# Antibody Fv against a bacterial glutathione S-transferase: interface notes

Target, a bacterial glutathione S-transferase (possibly one domain of it): MIAPRLEDCVNDLCPITRRPVSPDALTYYKGKVVGFADRQARDTFLAAMLAFETAIQPPPEVRYSMPLKKRQKELEAA

Starting design, an antibody Fv (VH, then VL): VH: EVQLQQSGAELVRPGASVKLSCKASGYTFTSAAMHWVKQTPVHGLEWIGAIVPYFNFAVYNQKFKGKATLTADISSTTAYMELRSLTSEDSAVYFCISYSPSTGIDYWGQGTTLTVSS VL: DIVMTQSPSSLAVSAGEKVTLSCKSSQSLFYSELQRNLLAWYQQKPGLSPTLLIYWASNRYSGVPDRFTGSGSGTDFTLTITSVQAEDLAVYYCKQSGSPFTFGGGTKLEIK

This is the structural model for those sequences.
């Protein structure tokens, strides 16, 4: 993997602090290079990203499958 | 030097609640998530949940929803976990863990032993 | 949840021997957003908290002796200890650090 470069960064301002992005605070996100004002802001984003992924519910189409799958497990556990 | 200092051992009765603390120092408290883990001989290491202090955002293992509540106080750099409606199955060693995805490095507190006994 | 399977569950070896511990995950631990395998190895001595040995599958944490080597990617990971010392008596855990954390069941290493 190539290190992210400031010239590829898609944003001028840090989404956390609204200050200008720094070349020391870049990361990949969804195939794009995104930047932050400092390493602390980048670290905060990455921590929050993983937490949100844990909290995200399945899409509506998968939702009907999950209720049936959960129901099956509850019947099997009883 | 990152340090996570956890509160002391607890001996409590069934049905009570307890609030465990984890005092962090040596890093920017708001830039990492604070995780909590339960260790027992039967179940090994189990993830309880995590809090992102910057956003005051907590996420839980479904097994521990309703049992655990995670909070953080930025001014004192302290994370808390409250366990409610205690039973003997809540007896365990509990660890707080500071984890940053950007470094991949985590730091563990020394552990707090909780004993729930009649 | 990602299931982490460690093997063997225990082993005993003589000092100086090479040991290889296995950790397998039920799905890939490579996270494209981070360009890393989010796999770590820990040593837990009796009565103490786990201590970090290896992060990102193969990066040795500061102060960890060179005899500890992490390798692997995707779903198959290995911790190798090339010359076991008496102080290596511990339980070794692997952990995936995506959300949520999940841990292997541990490998107990004893020194004959």
């Amino acid at each position: 993997m190539i290190a992210p470069r400031l010239e590829d960064c898609v944003n001028d301002l840090c989404p956390i602090t609204r200050r200008p992005v720094s070349p020391d605070a870049l990361t990949y996100y969804k195939g794009k290079v995104v930047g932050f004002a400092d390493r602390q802001a980048r670290d905060t984003f990455l921590a929050a990203m993983l937490a949100f992924e844990t909290a995200i519910q399945p899409p509506p189409e998968v939702r009907y499958s999950m209720p049936l799958k959960k129901r099956q497990k509850e019947l099997e556990a009883a | 030097e990152v340090q996570l200092q956890q509160s002391g051992a607890e001996l409590v009765r069934p049905g009570a609640s307890v609030k465990l603390s984890c005092k962090a120092s040596g890093y920017t408290f708001t830039s990492a998530a604070m995780h909590w883990v339960k260790q027992t001989p039967v179940h090994g290491l189990e993830w309880i949940g995590a809090i992102v202090p910057y956003f005051n955002f907590a996420v839980y293992n479904q097994k521990f929803k309703g049992k655990a509540t995670l909070t953080a106080d930025i001014s004192s750099t302290t994370a808390y976990m409250e366990l409610r409606s205690l039973t003997s199955e809540d007896s365990a060693v509990y660890f707080c863990i500071s984890y940053s995805p950007s470094t991949g490095i985590d730091y563990w507190g020394q552990g707090t032993t909780l004993t729930v006994s009649s | 949840d990602i299931v982490m399977t460690q093997s063997p569950s225990s082993l005993a070896v003589s000092a100086g021997e090479k040991v290889t511990l296995s950790c397998k995950s039920s799905q890939s631990l490579f996270y494209s957003e981070l360009q890393r395998n989010l796999l770590a190895w820990y040593q837990q001595k009796p009565g103490l908290s786990p201590t970090l040995l290896i992060y990102w599958a193969s990066n040795r944490y500061s102060g960890v002796p060179d005899r500890f080597t992490g390798s692997g990617s995707g779903t198959d990971f290995t911790l190798t200890i090339t010359s076991v010392q008496a102080e290596d008596l511990a339980v070794y855990y692997c952990k995936q650090s995506g959300s949520p954390f999940t841990f292997g069941g541990g490998t107990k290493l004893e020194i004959k």

## The site

Glutathione S-transferases are enzymes that attach glutathione to other molecules. Binder residues carry the prefix H: or L: for their chain, and target residues carry none. Numbering runs sequentially along each chain, so it doesn't follow the usual antibody schemes. All structures here are modelled, and the binding calls are computed from those modelled interfaces, not measured.

The antibody sits mainly on a helical stretch of the target, from Q40 to A55. Much of this surface is small or greasy (L46, A47, A48, L50, A51, F52), with polar Q40, D43 and T44 towards one end and T54 towards the other. Y28 and Y29 on a strand, K30 and G31 in a loop, and M1 and I16 lie around it.

In the starting design, CDR-H1 meets Q40 and T44, CDR-H2 lies along the helices, and CDR-H3 reaches L46, A47, L50 and D43. The light chain covers M1, L46, M49, L50 and T54. Each design below is compared with the parent, the running best at that point.

## CDR-H2 along the helix

The first design is H:Y54N + H:F57V. My guess is that this pair weakens binding a great deal, and the parent stays. In the parent, H:Y54 rests against I16 and T44, while H:F57 covers A51 and F52. The model can't place the new residues with confidence, so there are no new contacts to read. A likely reason is the loss of two aromatic side chains from a largely nonpolar patch, though the pair can't be split.

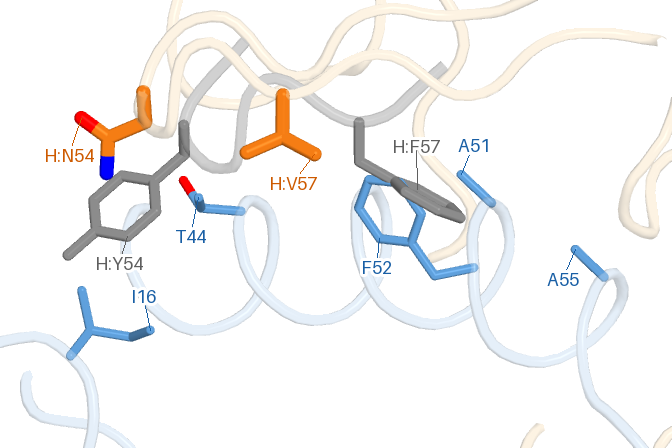
H:Y54N + H:F57V near I16, T44, A51, F52 and A55, with the old side chains gray, the new ones orange and the target's residues blue. Dashes in these pictures mark polar contacts in a single prediction; the text follows the consensus of the predictions, so the two can differ.

## CDR-H3 and the light-chain edge

The next design has one swap, H:P101A. Scoring H:P101A suggests much poorer binding to the target, so the parent is kept. H:P101, in CDR-H3, sits against L46, A47 and L50. With alanine there, the predicted placement is no longer trustworthy. Alanine is smaller and offers less nonpolar surface to these residues, which may be the cause.

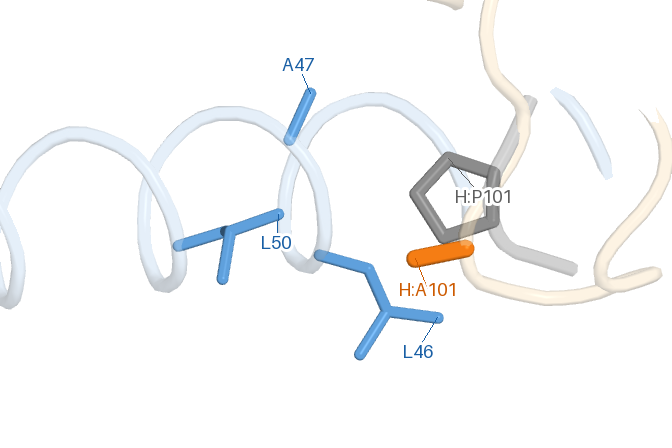
H:P101A near the target's L46, A47 and L50.

Next comes L:E33D, in CDR-L1. L:E33D appears to improve binding to the target in the model, and it becomes the new parent. The glutamate lies against M49. The aspartate instead contacts Y28 and Y29, and its side chain hydrogen-bonds to the backbone of K30 and G31. The charge is the same, so the shorter reach probably suits this spot better. The gain comes despite some lost contacts elsewhere: H:F55 with T44, H:P101 with L50 and L:L34 with L46.

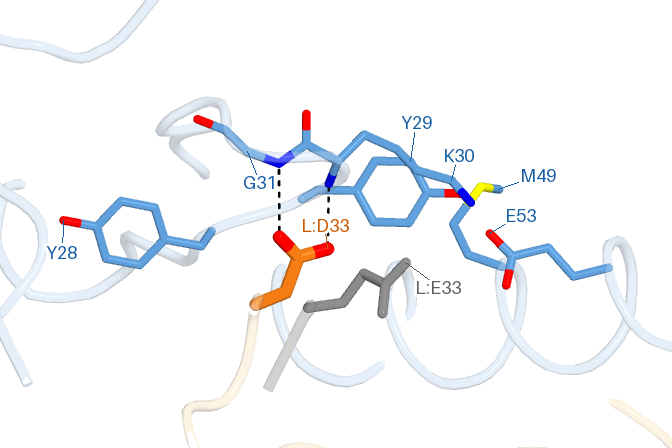
L:E33D near the target's Y28, Y29, K30, G31, M49 and E53.

H:S102A changes the CDR-H3 residue next to H:P101. My guess is that H:S102A leaves predicted binding about unchanged, and the parent stays. The serine hydrogen-bonds to D43; the alanine only rests against it. That hydrogen bond seems to be worth little here, perhaps because the serine pays to give up water.

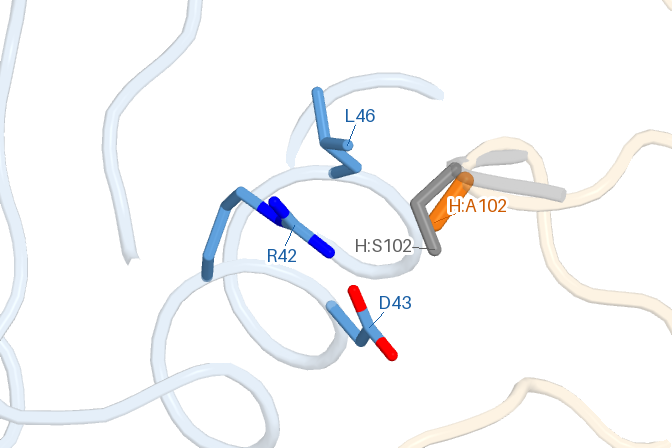
H:S102A near the target's R42, D43 and L46.

## CDR-H1 over the helix, with CDR-H2 and CDR-H3

This design combines H:S31D + H:A33K + H:A58V + H:S102I. Scoring the four together suggests much poorer binding to the target, and none is carried forward. In the parent, H:S31 touches Q40, H:A33 just grazes A47, H:A58 has no lasting contact and H:S102 hydrogen-bonds to D43. The new complex has no reliable placement. A long, charged lysine where a small alanine faces A47 is one plausible problem, but nothing here separates the swaps.

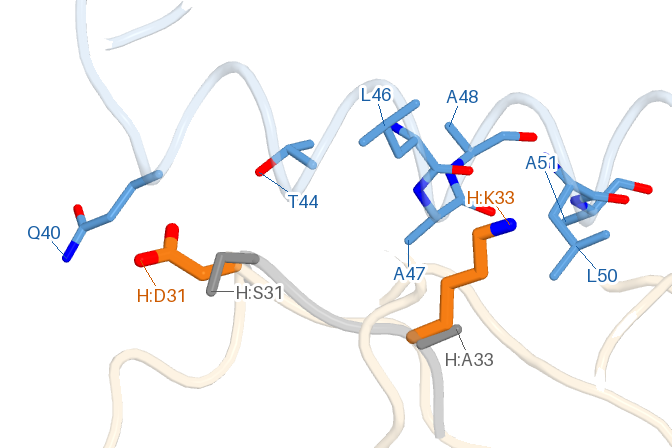
H:S31D and H:A33K, laid onto the earlier pose, near Q40, T44, L46, A47, A48, L50 and A51.

Next is H:S31N + H:V52F + H:F57N + L:Q35Y. Together they appear to impair predicted binding severely, so the parent remains. The old residues touch Q40 (H:S31), A48 (H:V52), M1 (L:Q35), and A51, F52 and A55 (H:F57). None of the replacements gets a dependable position. Polar asparagine is probably a poor stand-in for phenylalanine against that last, nonpolar group, though the other swaps may share the blame.

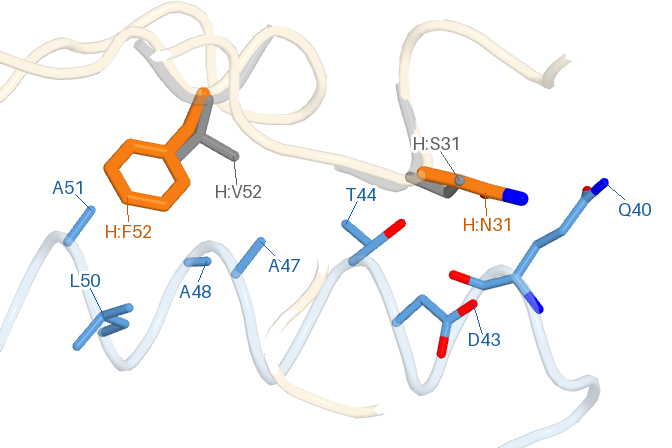
H:S31N and H:V52F, laid onto the earlier pose, near Q40, D43, T44, A47, A48, L50 and A51.

H:Y54R + H:F57W returns to the two CDR-H2 aromatics. My guess is that this pair weakens binding by a wide margin, and the parent stays. Here the new contacts can be read. H:R54 keeps T44 but loses I16, and H:W57 keeps F52 but loses A51 and A55. H:F55 regains T44 and H:P101 regains L50, yet the prediction still falls. Charged arginine likely suits greasy I16 poorly; tryptophan's share is unclear.

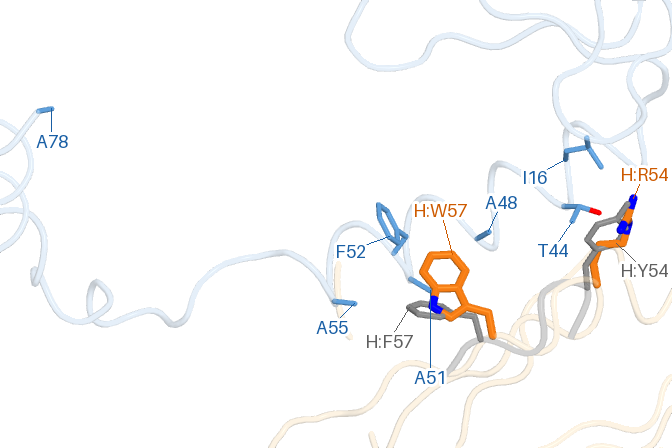
H:Y54R and H:F57W near the target's I16, T44, A48, A51, F52, A55 and A78.

The following design is H:S31I + H:F55V. Scoring this pair suggests much poorer binding to the target, and the parent is kept. H:S31 lies against Q40 and H:F55 against A48, but neither replacement is placed with any certainty. Valine has less nonpolar surface than phenylalanine to set against A48, which may contribute. The two effects can't be told apart.

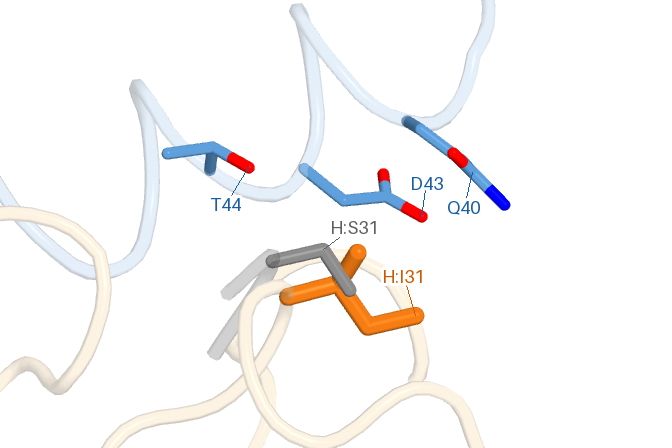
H:S31I near the target's Q40, D43 and T44.

H:F57I + H:Y99V takes one aromatic from CDR-H2 and one from CDR-H3. The pair appears to impair binding to the target badly, as modelled, and goes no further. H:F57 covers A51, F52 and A55, and H:Y99 leans on L50. The model loses confidence in both positions. The replacements are still nonpolar, so the missing rings and their size are the likelier issue.

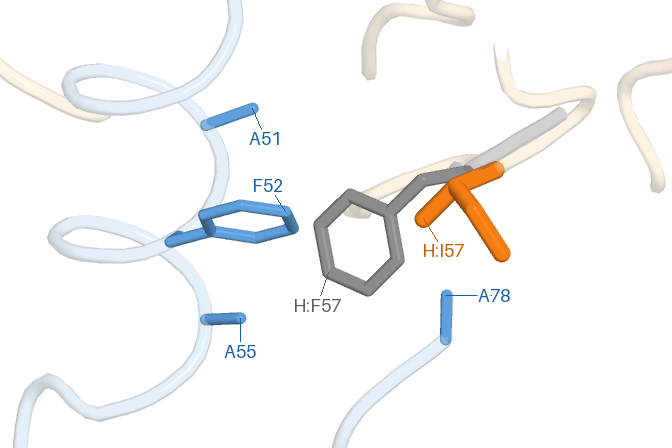
H:F57I, laid onto the earlier pose, near the target's A51, F52, A55 and A78.

Another four-part design is H:S31G + H:A58V + H:V59F + H:S100E. My guess is that the set weakens binding heavily, and the parent holds. H:S31 touches Q40, and H:V59 sits on A51, T54 and A55. H:S100 only brushes D43, and H:A58 makes no steady contact. No new contact is predicted with confidence. Glutamate at H:100 would bring negative charge near negative D43, a reasonable suspect but not an isolated one.

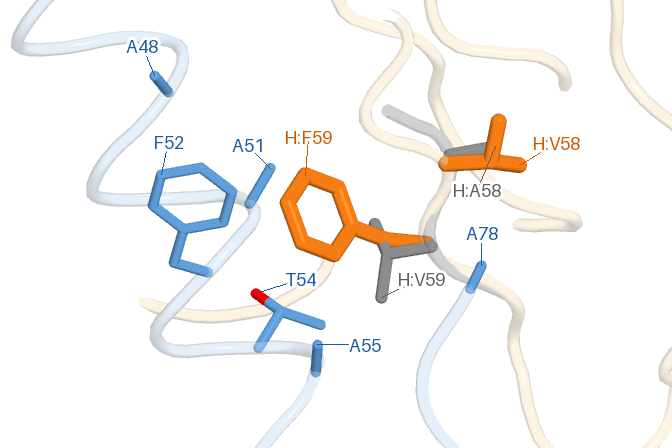
H:A58V and H:V59F, laid onto the earlier pose, near A48, A51, F52, T54, A55 and A78.

H:T28E + H:S31L changes two CDR-H1 residues that both meet Q40. Scoring the pair suggests much poorer binding to the target, so the parent stays. H:T28 hydrogen-bonds to Q40 as well as lying against it, and H:S31 adds a second contact. After the swaps, this end of the interface can't be read reliably. Greasy leucine is an unpromising partner for polar Q40, though the glutamate may matter just as much.

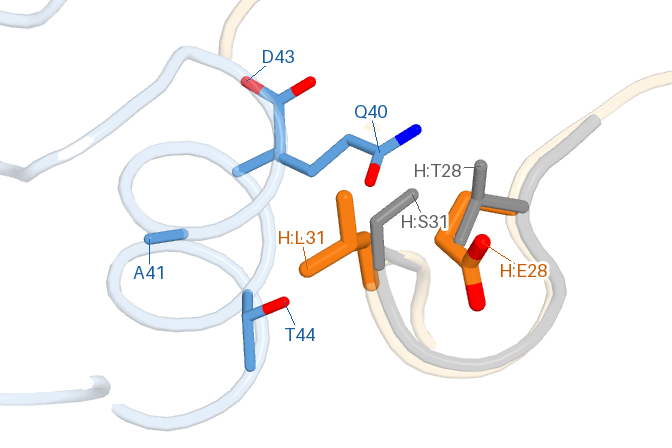
H:T28E and H:S31L, laid onto the earlier pose, near the target's Q40, A41, D43 and T44.

## CDR-H1 and CDR-L3

H:S31T + L:P100G works at both ends of the site. The pair appears to improve binding to the target in the model, and both swaps enter the new parent. H:T31 keeps the contact with Q40. At L:100, the proline's contact with T54 gives way to a hydrogen bond from the glycine's backbone to T54. H:P101 also regains L50, and L:L34 regains L46. Glycine's lack of a side chain may help the backbone get close, but the pair is not separated.

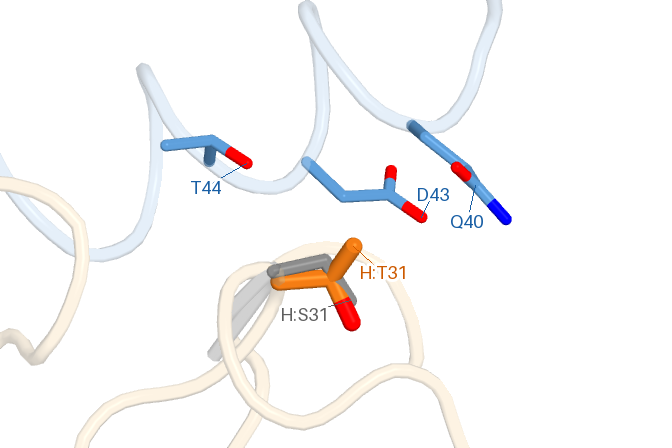
H:S31T near the target's Q40, D43 and T44.

## CDR-H2 again, with CDR-L1

H:V52F is tried here by itself. My guess is that H:V52F weakens binding sharply, and the parent is unchanged. H:V52 sits against A48, and the phenylalanine gets no confident placement. Valine is already nonpolar, so the added bulk is the likelier fault.

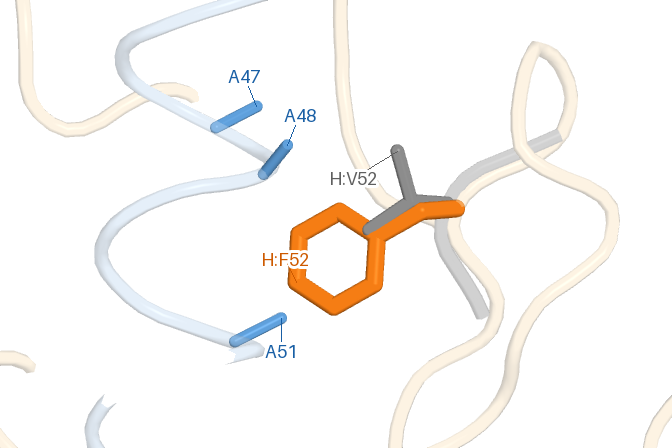
H:V52F, laid onto the earlier pose, near the target's A47, A48 and A51.

Next is H:Y54W + H:F57N + L:L38V + L:S97G. Scoring the four together suggests much poorer binding to the target, and all are dropped. H:Y54 holds I16 and T44, H:F57 holds A51, F52 and A55, and L:L38 and L:S97 only skim L50. The new arrangement can't be trusted in detail. Polar asparagine against the nonpolar A51, F52 and A55 is a likely weakness; the part played by H:Y54W stays open.

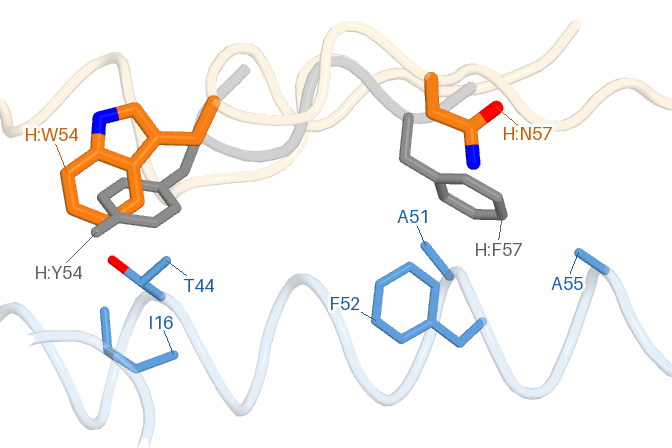
H:Y54W and H:F57N, laid onto the earlier pose, near I16, T44, A51, F52 and A55.

H:F57L + L:D33W joins a heavy-chain swap to one in CDR-L1. The pair appears to impair predicted binding strongly, so the parent stands. H:F57 covers the same three helix residues as before, while L:D33 meets Y28 and Y29 and hydrogen-bonds to the backbone of K30 and G31. Neither new residue settles into a confident position. Tryptophan is bulky and lacks aspartate's charge, so it probably can't replace those hydrogen bonds, but leucine may also cost something.

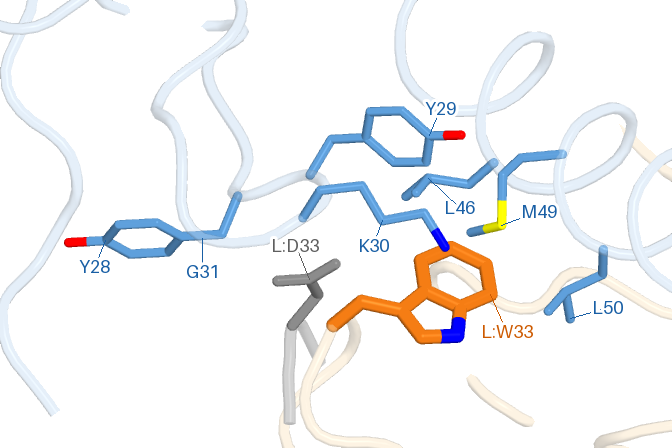
L:D33W, laid onto the earlier pose, near Y28, Y29, K30, G31, L46, M49 and L50.

H:Y54L tests the CDR-H2 tyrosine alone. My guess is that H:Y54L weakens binding greatly, and the parent stays. The tyrosine's contacts are I16 and T44, and the leucine has no dependable pose. Leucine is nonpolar but has neither ring nor hydroxyl, so greasiness alone seems not to be enough.

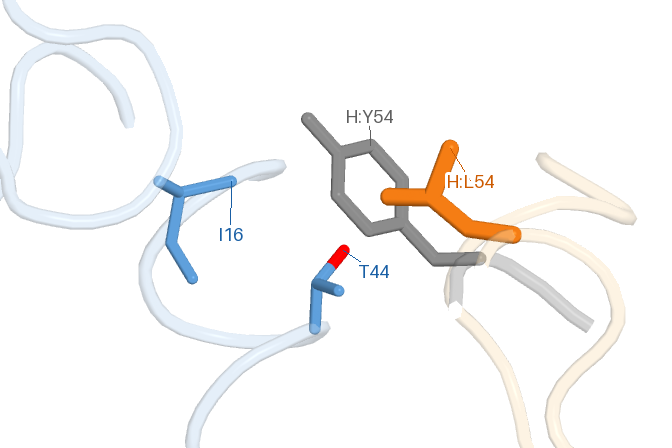
H:Y54L, laid onto the earlier pose, near the target's I16 and T44.

## CDR-L3, CDR-L1 and the heavy-chain centre

This design is H:A33S + H:S102A + L:R36E + L:S99I. Scoring the four together suggests better binding to the target, and all become part of the parent. The clearest change is at L:99: the serine has come to graze T54, while the isoleucine rests firmly against T54 and Q57. H:A102 trades the hydrogen bond to D43 for simple contact, H:S33 still only skims A47, and L:36 has no steady contact before or after. Isoleucine's larger nonpolar surface may explain part of the gain, but the contacts don't settle how the credit is shared.

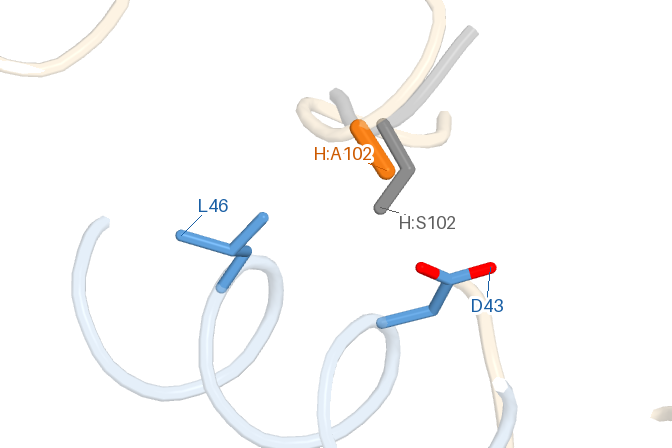
H:S102A near the target's D43 and L46.

## The whole complex

The last parent is the best design overall, predicted to bind far better than the starting one. It carries H:S31T, H:A33S, H:S102A, L:E33D, L:R36E, L:S99I and L:P100G.

Final design (VH, then VL): VH: EVQLQQSGAELVRPGASVKLSCKASGYTFTTASMHWVKQTPVHGLEWIGAIVPYFNFAVYNQKFKGKATLTADISSTTAYMELRSLTSEDSAVYFCISYSPATGIDYWGQGTTLTVSS VL: DIVMTQSPSSLAVSAGEKVTLSCKSSQSLFYSDLQENLLAWYQQKPGLSPTLLIYWASNRYSGVPDRFTGSGSGTDFTLTITSVQAEDLAVYYCKQSGIGFTFGGGTKLEIK

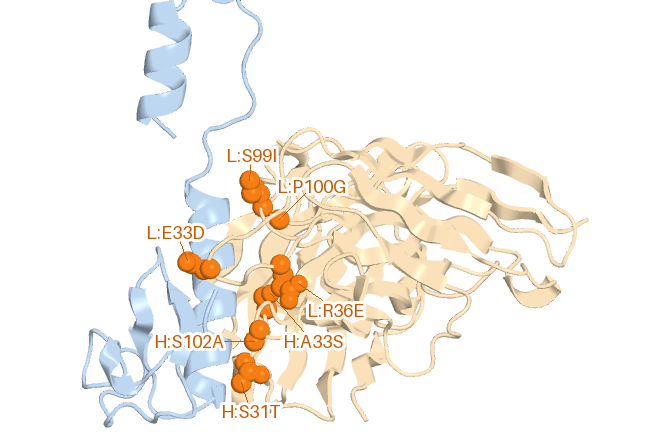
The whole final complex, with the target pale blue, the binder pale orange and the side chains that differ from the start shown as orange spheres.

## What this target wants from a binder

The predictions favor a nonpolar, well-fitted CDR-H2 on the helix. H:Y54 is best kept as tyrosine against I16 and T44: leucine fails alone, while asparagine, arginine and tryptophan fail in company. H:V52 should stay compact against A48, since phenylalanine fails there by itself. H:F57 belongs on A51, F52 and A55; valine, isoleucine, leucine, asparagine and tryptophan all appear in losing designs, though never alone. H:F55 and H:V59 are also safer kept, on thinner evidence.

In CDR-H3, H:P101 needs more nonpolar surface than alanine gives against L46, A47 and L50. H:102 is more tolerant: alanine does about as well as serine beside D43. In CDR-H1, a small polar residue suits H:31 near Q40. Threonine appears in a winning pair, while aspartate, asparagine, glycine, isoleucine and leucine appear only in losing combinations.

On the light chain, L:33 favors a short acid that can reach the backbone of K30 and G31. That is the best-isolated gain, and tryptophan there does badly alongside H:F57L. Near T54, isoleucine at L:99 and glycine at L:100 both look favorable, but each arrives with other swaps. What to avoid, then, is extra bulk over A48, lost aromatics on CDR-H2 and, more tentatively, new charge facing the helix.